# Editing a nanobody against an antibiotic biosynthesis monooxygenase

The target was an antibiotic biosynthesis monooxygenase from Undibacterium.

Target sequence: MFASGYYMTAELRIKDETRVDETLAALLKLASITRTEPGCRLFMLHQDVIDKQHLFLWEGWDNESALATHLAAPHTQTYFALDLTEVLLNVGTAALL

Starting nanobody, numbered sequentially along the chain: QVQLVESVGGLVQPGDSLRLSCAASGPTRSIRSTAWFRQVPGKEREFVSHINWEGNTNYADSVEGRFTISRDSAKRTVYLQMNTLAPEDTAAYYCAASVLSGVGPDTPVVYFSWGQGTLVTVSS

Co-folded model of the target and the binder:
Amino acid sequence: MFASGYYMTAELRIKDETRVDETLAALLKLASITRTEPGCRLFMLHQDVIDKQHLFLWEGWDNESALATHLAAPHTQTYFALDLTEVLLNVGTAALL
Amino acid sequence: QVQLVESVGGLVQPGDSLRLSCAASGPTRSIRSTAWFRQVPGKEREFVSHINWEGNTNYADSVEGRFTISRDSAKRTVYLQMNTLAPEDTAAYYCAASVLSGVGPDTPVVYFSWGQGTLVTVSS
């Protein structure tokens, strides 16, 4: 059960089919570090059971400031620099309680 | 992916006005705010103006009172009306989109998509 907060749902695509395992490892590393951020409530990576290059990312943040801190964080910027995935969709949502 | 396309800039005289547009395409629901930045060759990118999905605006001190940012949601377009242009306003102008509505509007790292840039030249 998730409290109120700032939530993001993203769909990602792994750019190179020969680098799926490498990309998953990099994303799981990003996720493990991201979950240690004080403002992170949720950061979960799911893979499409059929299209292995298609991923879902479920994020929860205390507020927009927490997300901004995450976007600027070294671990986040390091992942972006690898250029391993493209964002297909990124939508901010609110919990309906 | 979200793509942003700026209108063609131009060469104008001091005191002239010019309106830039930034048209967004793709999954634009991701956009909670849009900003304009500008860059003179050899200098860092400078914040100009910001508008969020609620219509709240911010301006750099150097342009406040002369520039106006606005949004047409039906056309998925953000505008920068630049009045009383001076040679100091000569720069490449870039629009940028963020998932954040009000945090860090002057910080380039918070923007996930950038236009190609458009040159505005104010003759001296």

All structures and binding outcomes described here were computed predictions, not measurements.

## Leu100Tyr

What Leu100Tyr produced was much weaker predicted binding. Leu100, in the binder's CDR3 loop, had rested against the target's helical residues Glu64, Leu67 and Ala68. With tyrosine, the binder could not be placed reliably, perhaps because a long, rigid ring with a polar tip fitted this spot poorly. The starting nanobody remained the working design, to be replaced only when a variant improved on it.

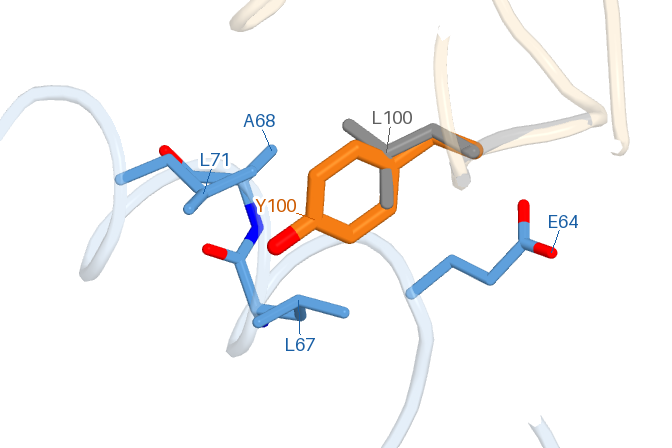
Leu100Tyr laid onto the earlier pose near target Glu64, Leu67, Ala68 and Leu71, with the old side chain gray, the new one orange and target residues blue. The close-ups each come from a single predicted structure, whose polar contacts are dashed; some don't hold up in repeat predictions, and the text doesn't count them.

## Arg32His/Val99Glu/Val103Leu

Arg32His/Val99Glu/Val103Leu, compared with the working design, was predicted to reduce affinity sharply. Arg32 in CDR1 had hydrogen-bonded to the backbone of target Gly92. In CDR3, Val99 had touched target Met8 and made a backbone hydrogen bond to Tyr6, while Val103 lay against the target helix. No dependable pose emerged. Burying a charge beside methionine may have been costly, though no edit was isolated.

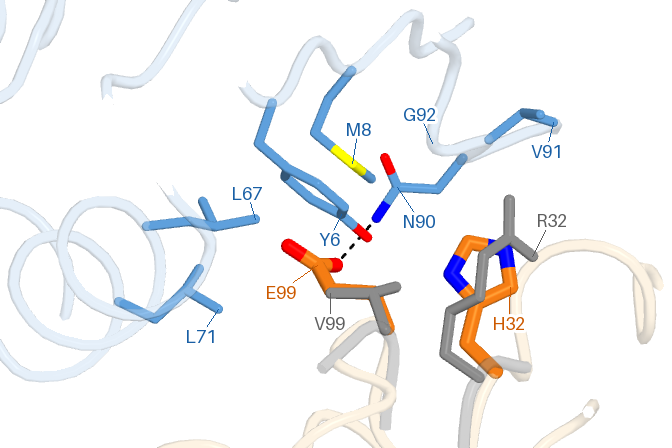
Val99Glu and Arg32His, with target residues including Tyr6, Met8 and Gly92.

## Gly102Gln

The Gly102Gln variant's predicted grip was about as tight as before. Gly102 in CDR3 had only grazed target Glu64, whereas glutamine hydrogen-bonded to it through the binder's backbone. That bond did not involve the new side chain and brought no clear gain, so glycine stayed.

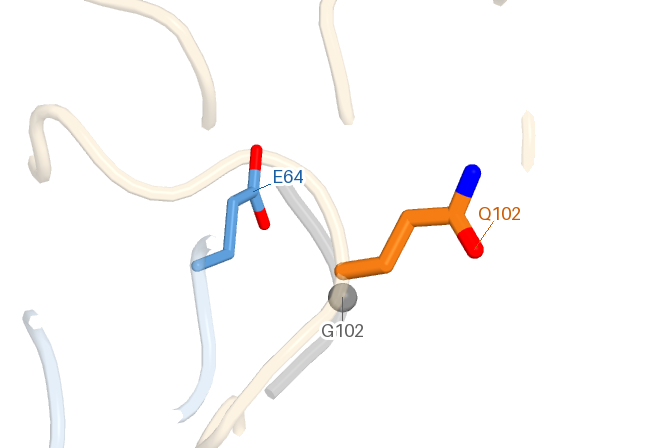
Gly102Gln beside target Glu64.

## Val103Ala/Val109Leu

Val103Ala/Val109Leu produced tighter predicted binding and became the working design. Both edits lay in CDR3. Valine at 103 had touched target Glu64, Ser65 and Ala68, while alanine kept only Glu64. The longer leucine at 109 retained target Ala72 and also reached Gln77.

Elsewhere, the binder's Leu100 gained contact with target Leu71, and Gly102 formed a backbone hydrogen bond to Glu64. The loop may have settled more snugly along the helical surface, though neither edit could be credited alone.

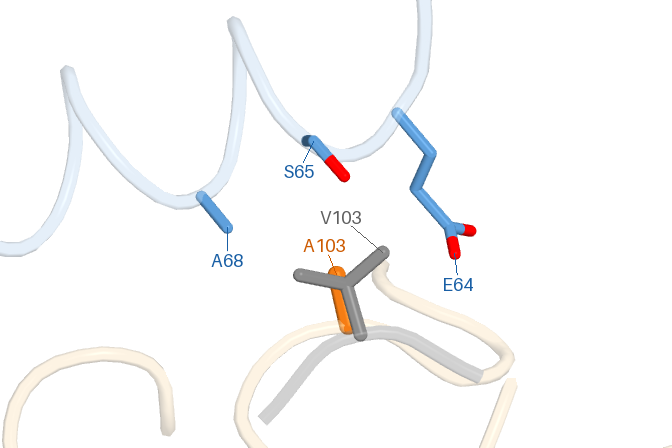
Val103Ala with target Glu64, Ser65 and Ala68.

## Ser30Tyr/Arg32Lys/Ala103Arg

Ser30Tyr/Arg32Lys/Ala103Arg was predicted to lower affinity greatly, and its placement was uncertain. Ser30 in CDR1 had hydrogen-bonded to the backbone of Asn90 on a target strand, Arg32 by now only brushed target Gly92, and Ala103 sat against target Glu64. Tyrosine carries its hydroxyl much farther out than serine, so it may have missed that bond. Arginine at 103 also added considerable bulk.

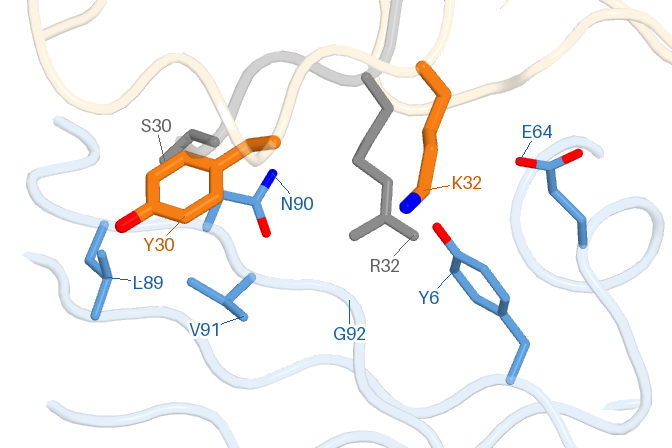
Ser30Tyr and Arg32Lys, with target residues including Leu89, Asn90 and Gly92.

## Pro27Leu/Arg29Lys/Val110Pro

The Pro27Leu/Arg29Lys/Val110Pro variant's modelled grip was far looser, with no trustworthy pose. In CDR1, Pro27 had skimmed target Leu88 and Leu89, and Arg29 had lain against Leu89 and Val91. Val110 in CDR3 had lightly touched target Ala68 and Leu71. Proline restricts the backbone, so removing one and adding another could have reshaped both loops.

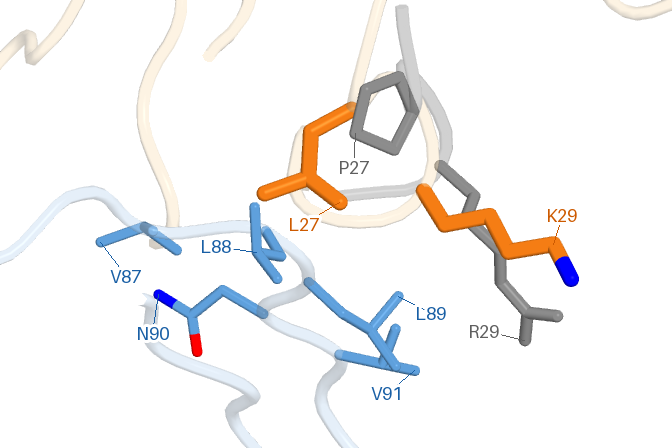
Pro27Leu and Arg29Lys beside target Val87 through Val91.

## Arg32Tyr

What Arg32Tyr produced was tighter predicted binding, and it was carried forward. Where arginine had been making only faint contact with target Gly92, tyrosine hydrogen-bonded to that residue's backbone. The binder's framework residue Gln1 also gained a backbone hydrogen bond to target Glu86. A rigid ring plausibly held its hydroxyl at the strand more steadily than flexible arginine could hold its own donors.

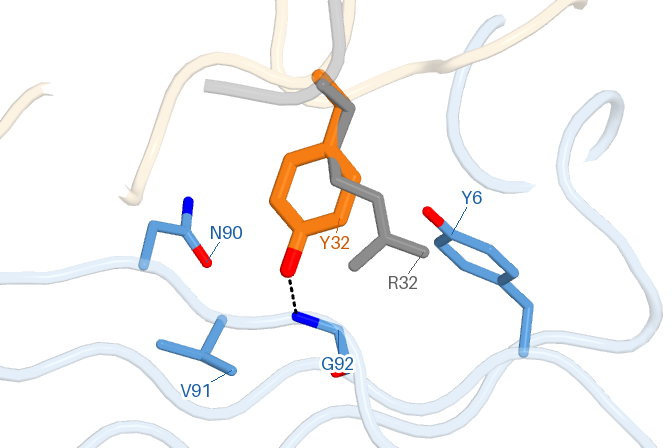
Arg32Tyr with target Tyr6, Asn90, Val91 and Gly92.

## Arg29Trp/Ser101Arg/Gly102Asn

Arg29Trp/Ser101Arg/Gly102Asn was predicted to cut affinity severely and gave no reliable complex. Arg29 had rested on target Leu89. Ser101 in CDR3 had engaged target Glu64 through both backbone and side chain, and Gly102 through its backbone. Opposite charges often attract, but arginine may have been too long to replace serine's close hydrogen bond. Tryptophan's bulk was another possible cause.

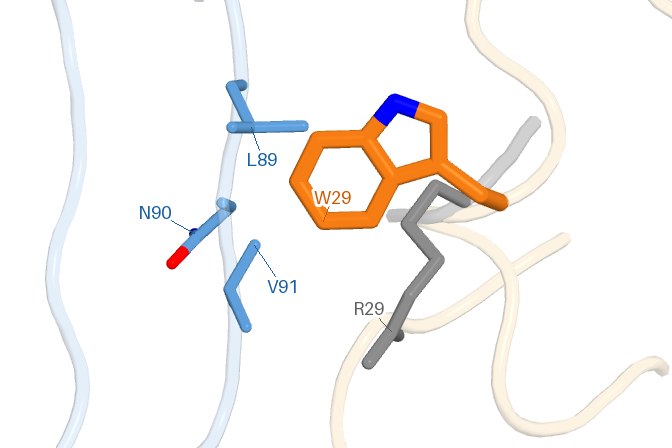
Arg29Trp laid onto the earlier pose, with target Leu89, Asn90 and Val91.

## Pro27Asp/Ser30Arg/Gly102Asp

The Pro27Asp/Ser30Arg/Gly102Asp variant's predicted hold was much looser, and its position was unresolved. Aspartates replaced Pro27, which had grazed the nonpolar target Leu88, and Gly102, which had bonded to the acidic target Glu64. Neither setting obviously suited a negative charge. Arginine also removed the small hydroxyl with which Ser30 had reached target Asn90.

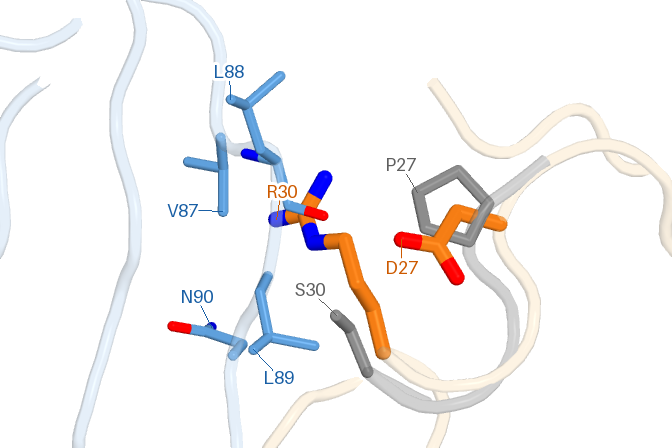
Ser30Arg and Pro27Asp beside target Val87, Leu88, Leu89 and Asn90.

## Ser30Ala/Gly102Pro

Ser30Ala/Gly102Pro gave far weaker predicted binding and no credible pose. Alanine lacks the hydroxyl that Ser30 had offered to the backbone of target Asn90. Proline lacks the backbone NH that Gly102 had presumably donated to target Glu64. Either loss could have accounted for the result.

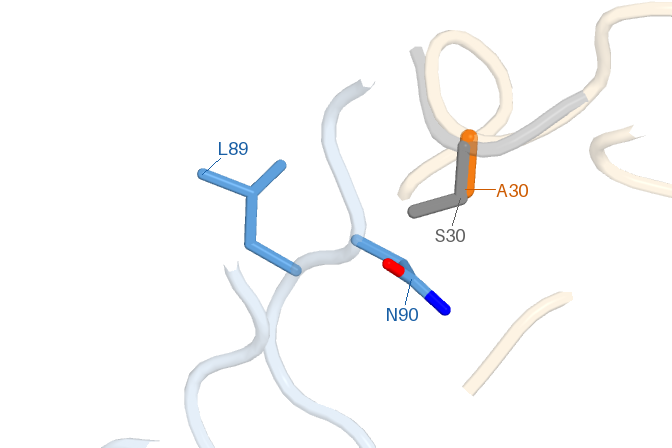
Ser30Ala laid onto the earlier pose, with target Leu89 and Asn90.

## Leu100Lys

Leu100Lys was predicted to reduce affinity greatly, leaving the pose in doubt. The binder's leucine had nestled among target Glu64, Leu67, Ala68 and Leu71. Although lysine could in principle pair with Glu64, the rest of this patch was nonpolar. Together with the tyrosine result, this suggested a need for a medium-sized, uncharged hydrocarbon side chain.

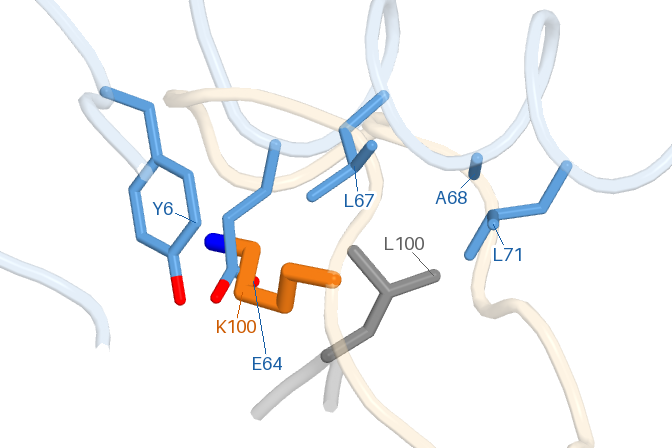
Leu100Lys laid onto the earlier pose, with target Tyr6, Glu64, Leu67, Ala68 and Leu71.

## Arg29Leu/Tyr32Phe/Gly102Asp

The Arg29Leu/Tyr32Phe/Gly102Asp variant's computed grip was far looser, and no pose could be trusted. Phenylalanine kept the ring at 32 but lacked the hydroxyl needed to bond with target Gly92. Aspartate again put a negative charge near target Glu64, and leucine shortened the side chain that had lain on target Leu89. Their separate effects remained unknown.

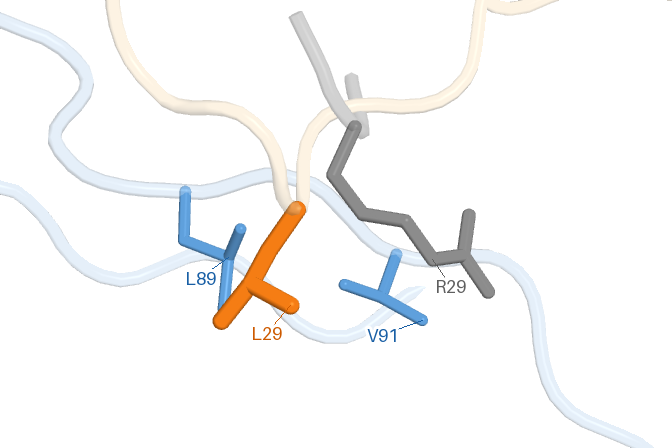
Arg29Leu laid onto the earlier pose, with target Leu89 and Val91.

## Leu100Ala/Ser101Lys/Leu109Glu

What Leu100Ala/Ser101Lys/Leu109Glu produced was much weaker predicted binding, without a dependable pose. The edits shrank the leucine that had covered target Leu67 and Leu71, removed the serine hydroxyl bonded to target Glu64, and introduced a charge where Leu109 had met target Ala72 and Gln77. Together they probably undermined much of CDR3's footing.

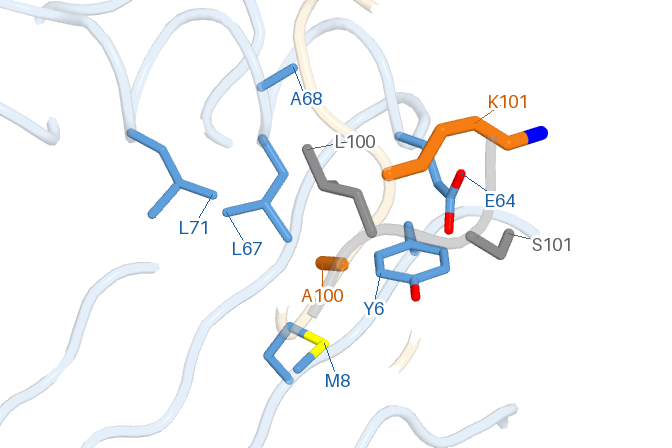
Leu100Ala and Ser101Lys laid onto the earlier pose, with target residues including Glu64, Leu67, Ala68 and Leu71.

## Gly102Asn/Gly104Leu/Thr107Glu

Gly102Asn/Gly104Leu/Thr107Glu was predicted to enhance affinity and became the working design. Asn102 kept the backbone hydrogen bond to target Glu64. Leu104 settled against target Ala68, where glycine had made no lasting contact. Position 107, also in CDR3, had no stable contact before or after.

The gain came although the binder's Val99 lost its bond to target Tyr6, Ser101 its side-chain bond to Glu64, and Val110 its firm contact with Ala68. New nonpolar contact from Leu104 was a plausible explanation, as was a stiffer loop after the loss of two glycines.

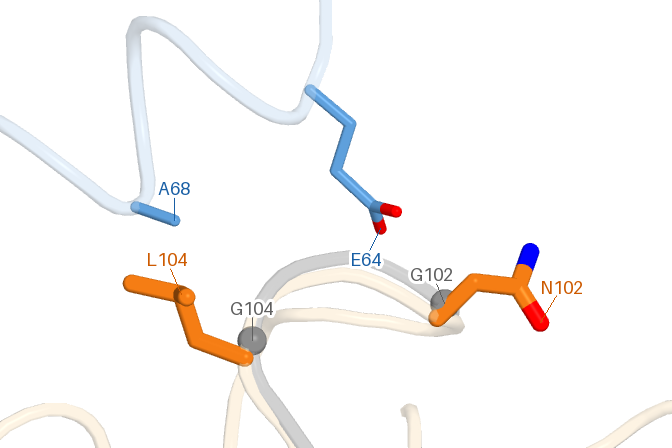
Gly102Asn and Gly104Leu with target Glu64 and Ala68.

## Arg29Tyr/Val110Ala

The Arg29Tyr/Val110Ala variant's predicted grip was much looser. Tyr29 made no lasting contact where arginine had lain on target Leu89. Ala110 only brushed target Leu71, whereas valine had also grazed Ala68 and Ala72. The binder's Val99 regained its bond to target Tyr6, but Gln1 lost Glu86 and Pro27 lost Leu88, suggesting that this side of the binder had loosened from the target strand.

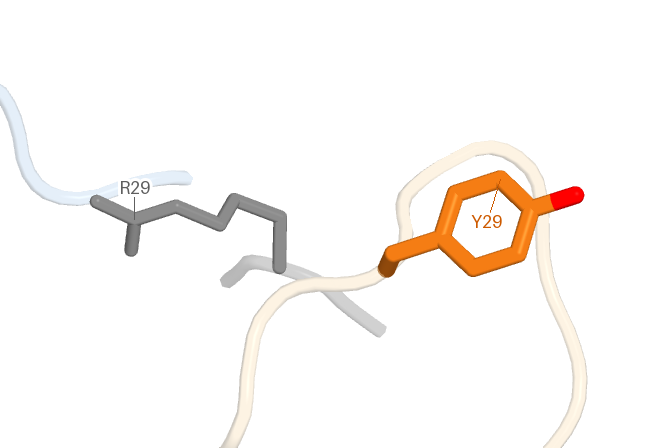
Arg29Tyr, with the old binder laid onto the new pose and no target residue close enough to draw.

## Tyr32Arg/Leu109Val/Phe112Asp

Tyr32Arg/Leu109Val/Phe112Asp produced far weaker predicted binding and an uncertain placement. It removed the tyrosine bonded to target Gly92 and the leucine that reached target Gln77, reversing edits from earlier gains. Phe112 in CDR3 had no stable target contact, so any effect of aspartate there was not explained by lost contacts.

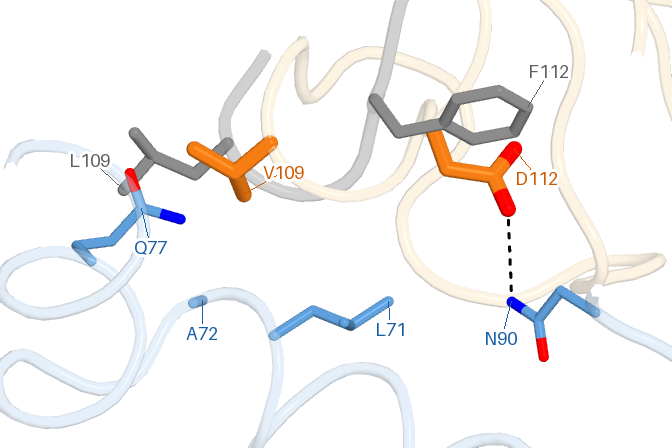
Leu109Val and Phe112Asp with target Leu71, Ala72, Gln77 and Asn90.

## Tyr32Trp/Leu100Ala/Asn102Ser

Tyr32Trp/Leu100Ala/Asn102Ser was predicted to reduce affinity substantially. Trp32 lay against target Phe2, Val91 and Gly92 but lost tyrosine's hydrogen bond. Ala100 only skimmed the helical patch that leucine had filled, while Ser102 kept the backbone bond to target Glu64. The binder's Ala103 gained target Ser65, and Val99 lost Met8. The added contacts apparently could not offset the missing bond and thinner packing.

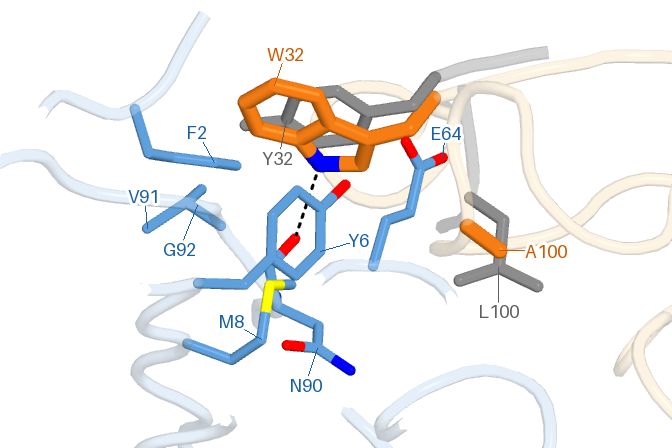
Tyr32Trp and Leu100Ala, with target residues including Phe2, Glu64, Val91 and Gly92.

## Leu109Val/Val110Phe

The Leu109Val/Val110Phe variant's modelled grip was far looser. Phe110 pressed against target Ala68, Leu71 and Ala72, which valine had only grazed. However, Val109 lost Ala72 and the backbone bond to Gln77, keeping just a faint touch on the latter. The binder's Leu104 also lost target Ala68, and Val99 lost Met8. The large ring may have gained its contacts by displacing its neighbours.

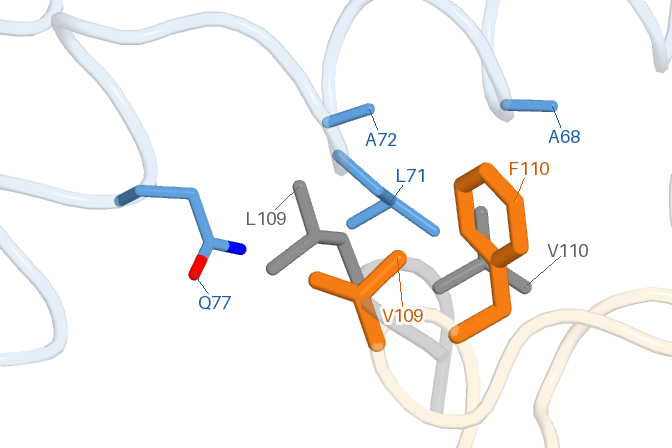
Val110Phe and Leu109Val with target Ala68, Leu71, Ala72 and Gln77.

## The resulting design

The best design overall carried Arg32Tyr/Gly102Asn/Val103Ala/Gly104Leu/Thr107Glu/Val109Leu. It was predicted to bind far better than the starting nanobody, with a confidently modelled interface.

Final sequence: QVQLVESVGGLVQPGDSLRLSCAASGPTRSIYSTAWFRQVPGKEREFVSHINWEGNTNYADSVEGRFTISRDSAKRTVYLQMNTLAPEDTAAYYCAASVLSNALPDEPLVYFSWGQGTLVTVSS

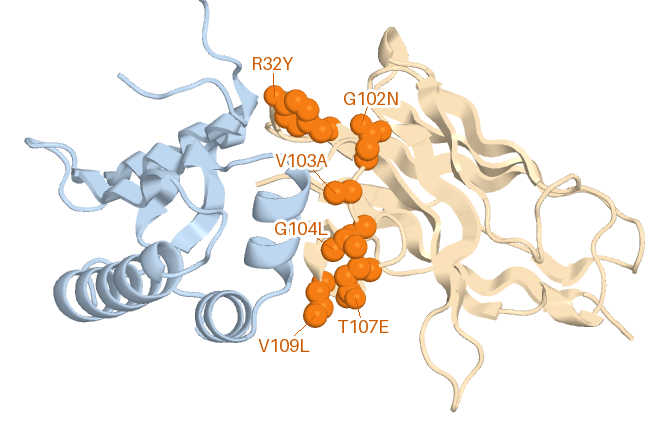
The final complex, with the target pale blue, the binder pale orange and side chains that differ from the start as orange spheres.

## What this target wants from a binder

On the target's helical surface, the predictions favored aliphatic side chains from CDR3: Leu100 against Glu64, Leu67, Ala68 and Leu71, Leu104 against Ala68, and Leu109 against Ala72 and Gln77. They also favored a loop that offered backbone hydrogen bonds to target Glu64 from Ser101, Asn102 and a small Ala103. Position 102 kept its bond with several different small or polar residues.

Along the target's strands, the predictions favored hydroxyls placed to meet the backbone, with Ser30 at Asn90 and Tyr32 at Gly92. The binder's Gln1, Pro27 and Arg29 lay against target Glu86, Leu88 and Leu89 respectively, and Val99 against Met8 and Asn90.

The clearest changes to avoid were tyrosine and lysine at binder position 100, each tested alone. Evidence from combined edits, which was less certain, also argued against replacing Arg29 or Ser30, losing the hydroxyl at 32, placing long basic residues at 101 or aspartate or proline at 102, and shortening Leu100 or Leu109. Extra contact from a large ring did not improve predicted binding when established contacts were lost alongside it.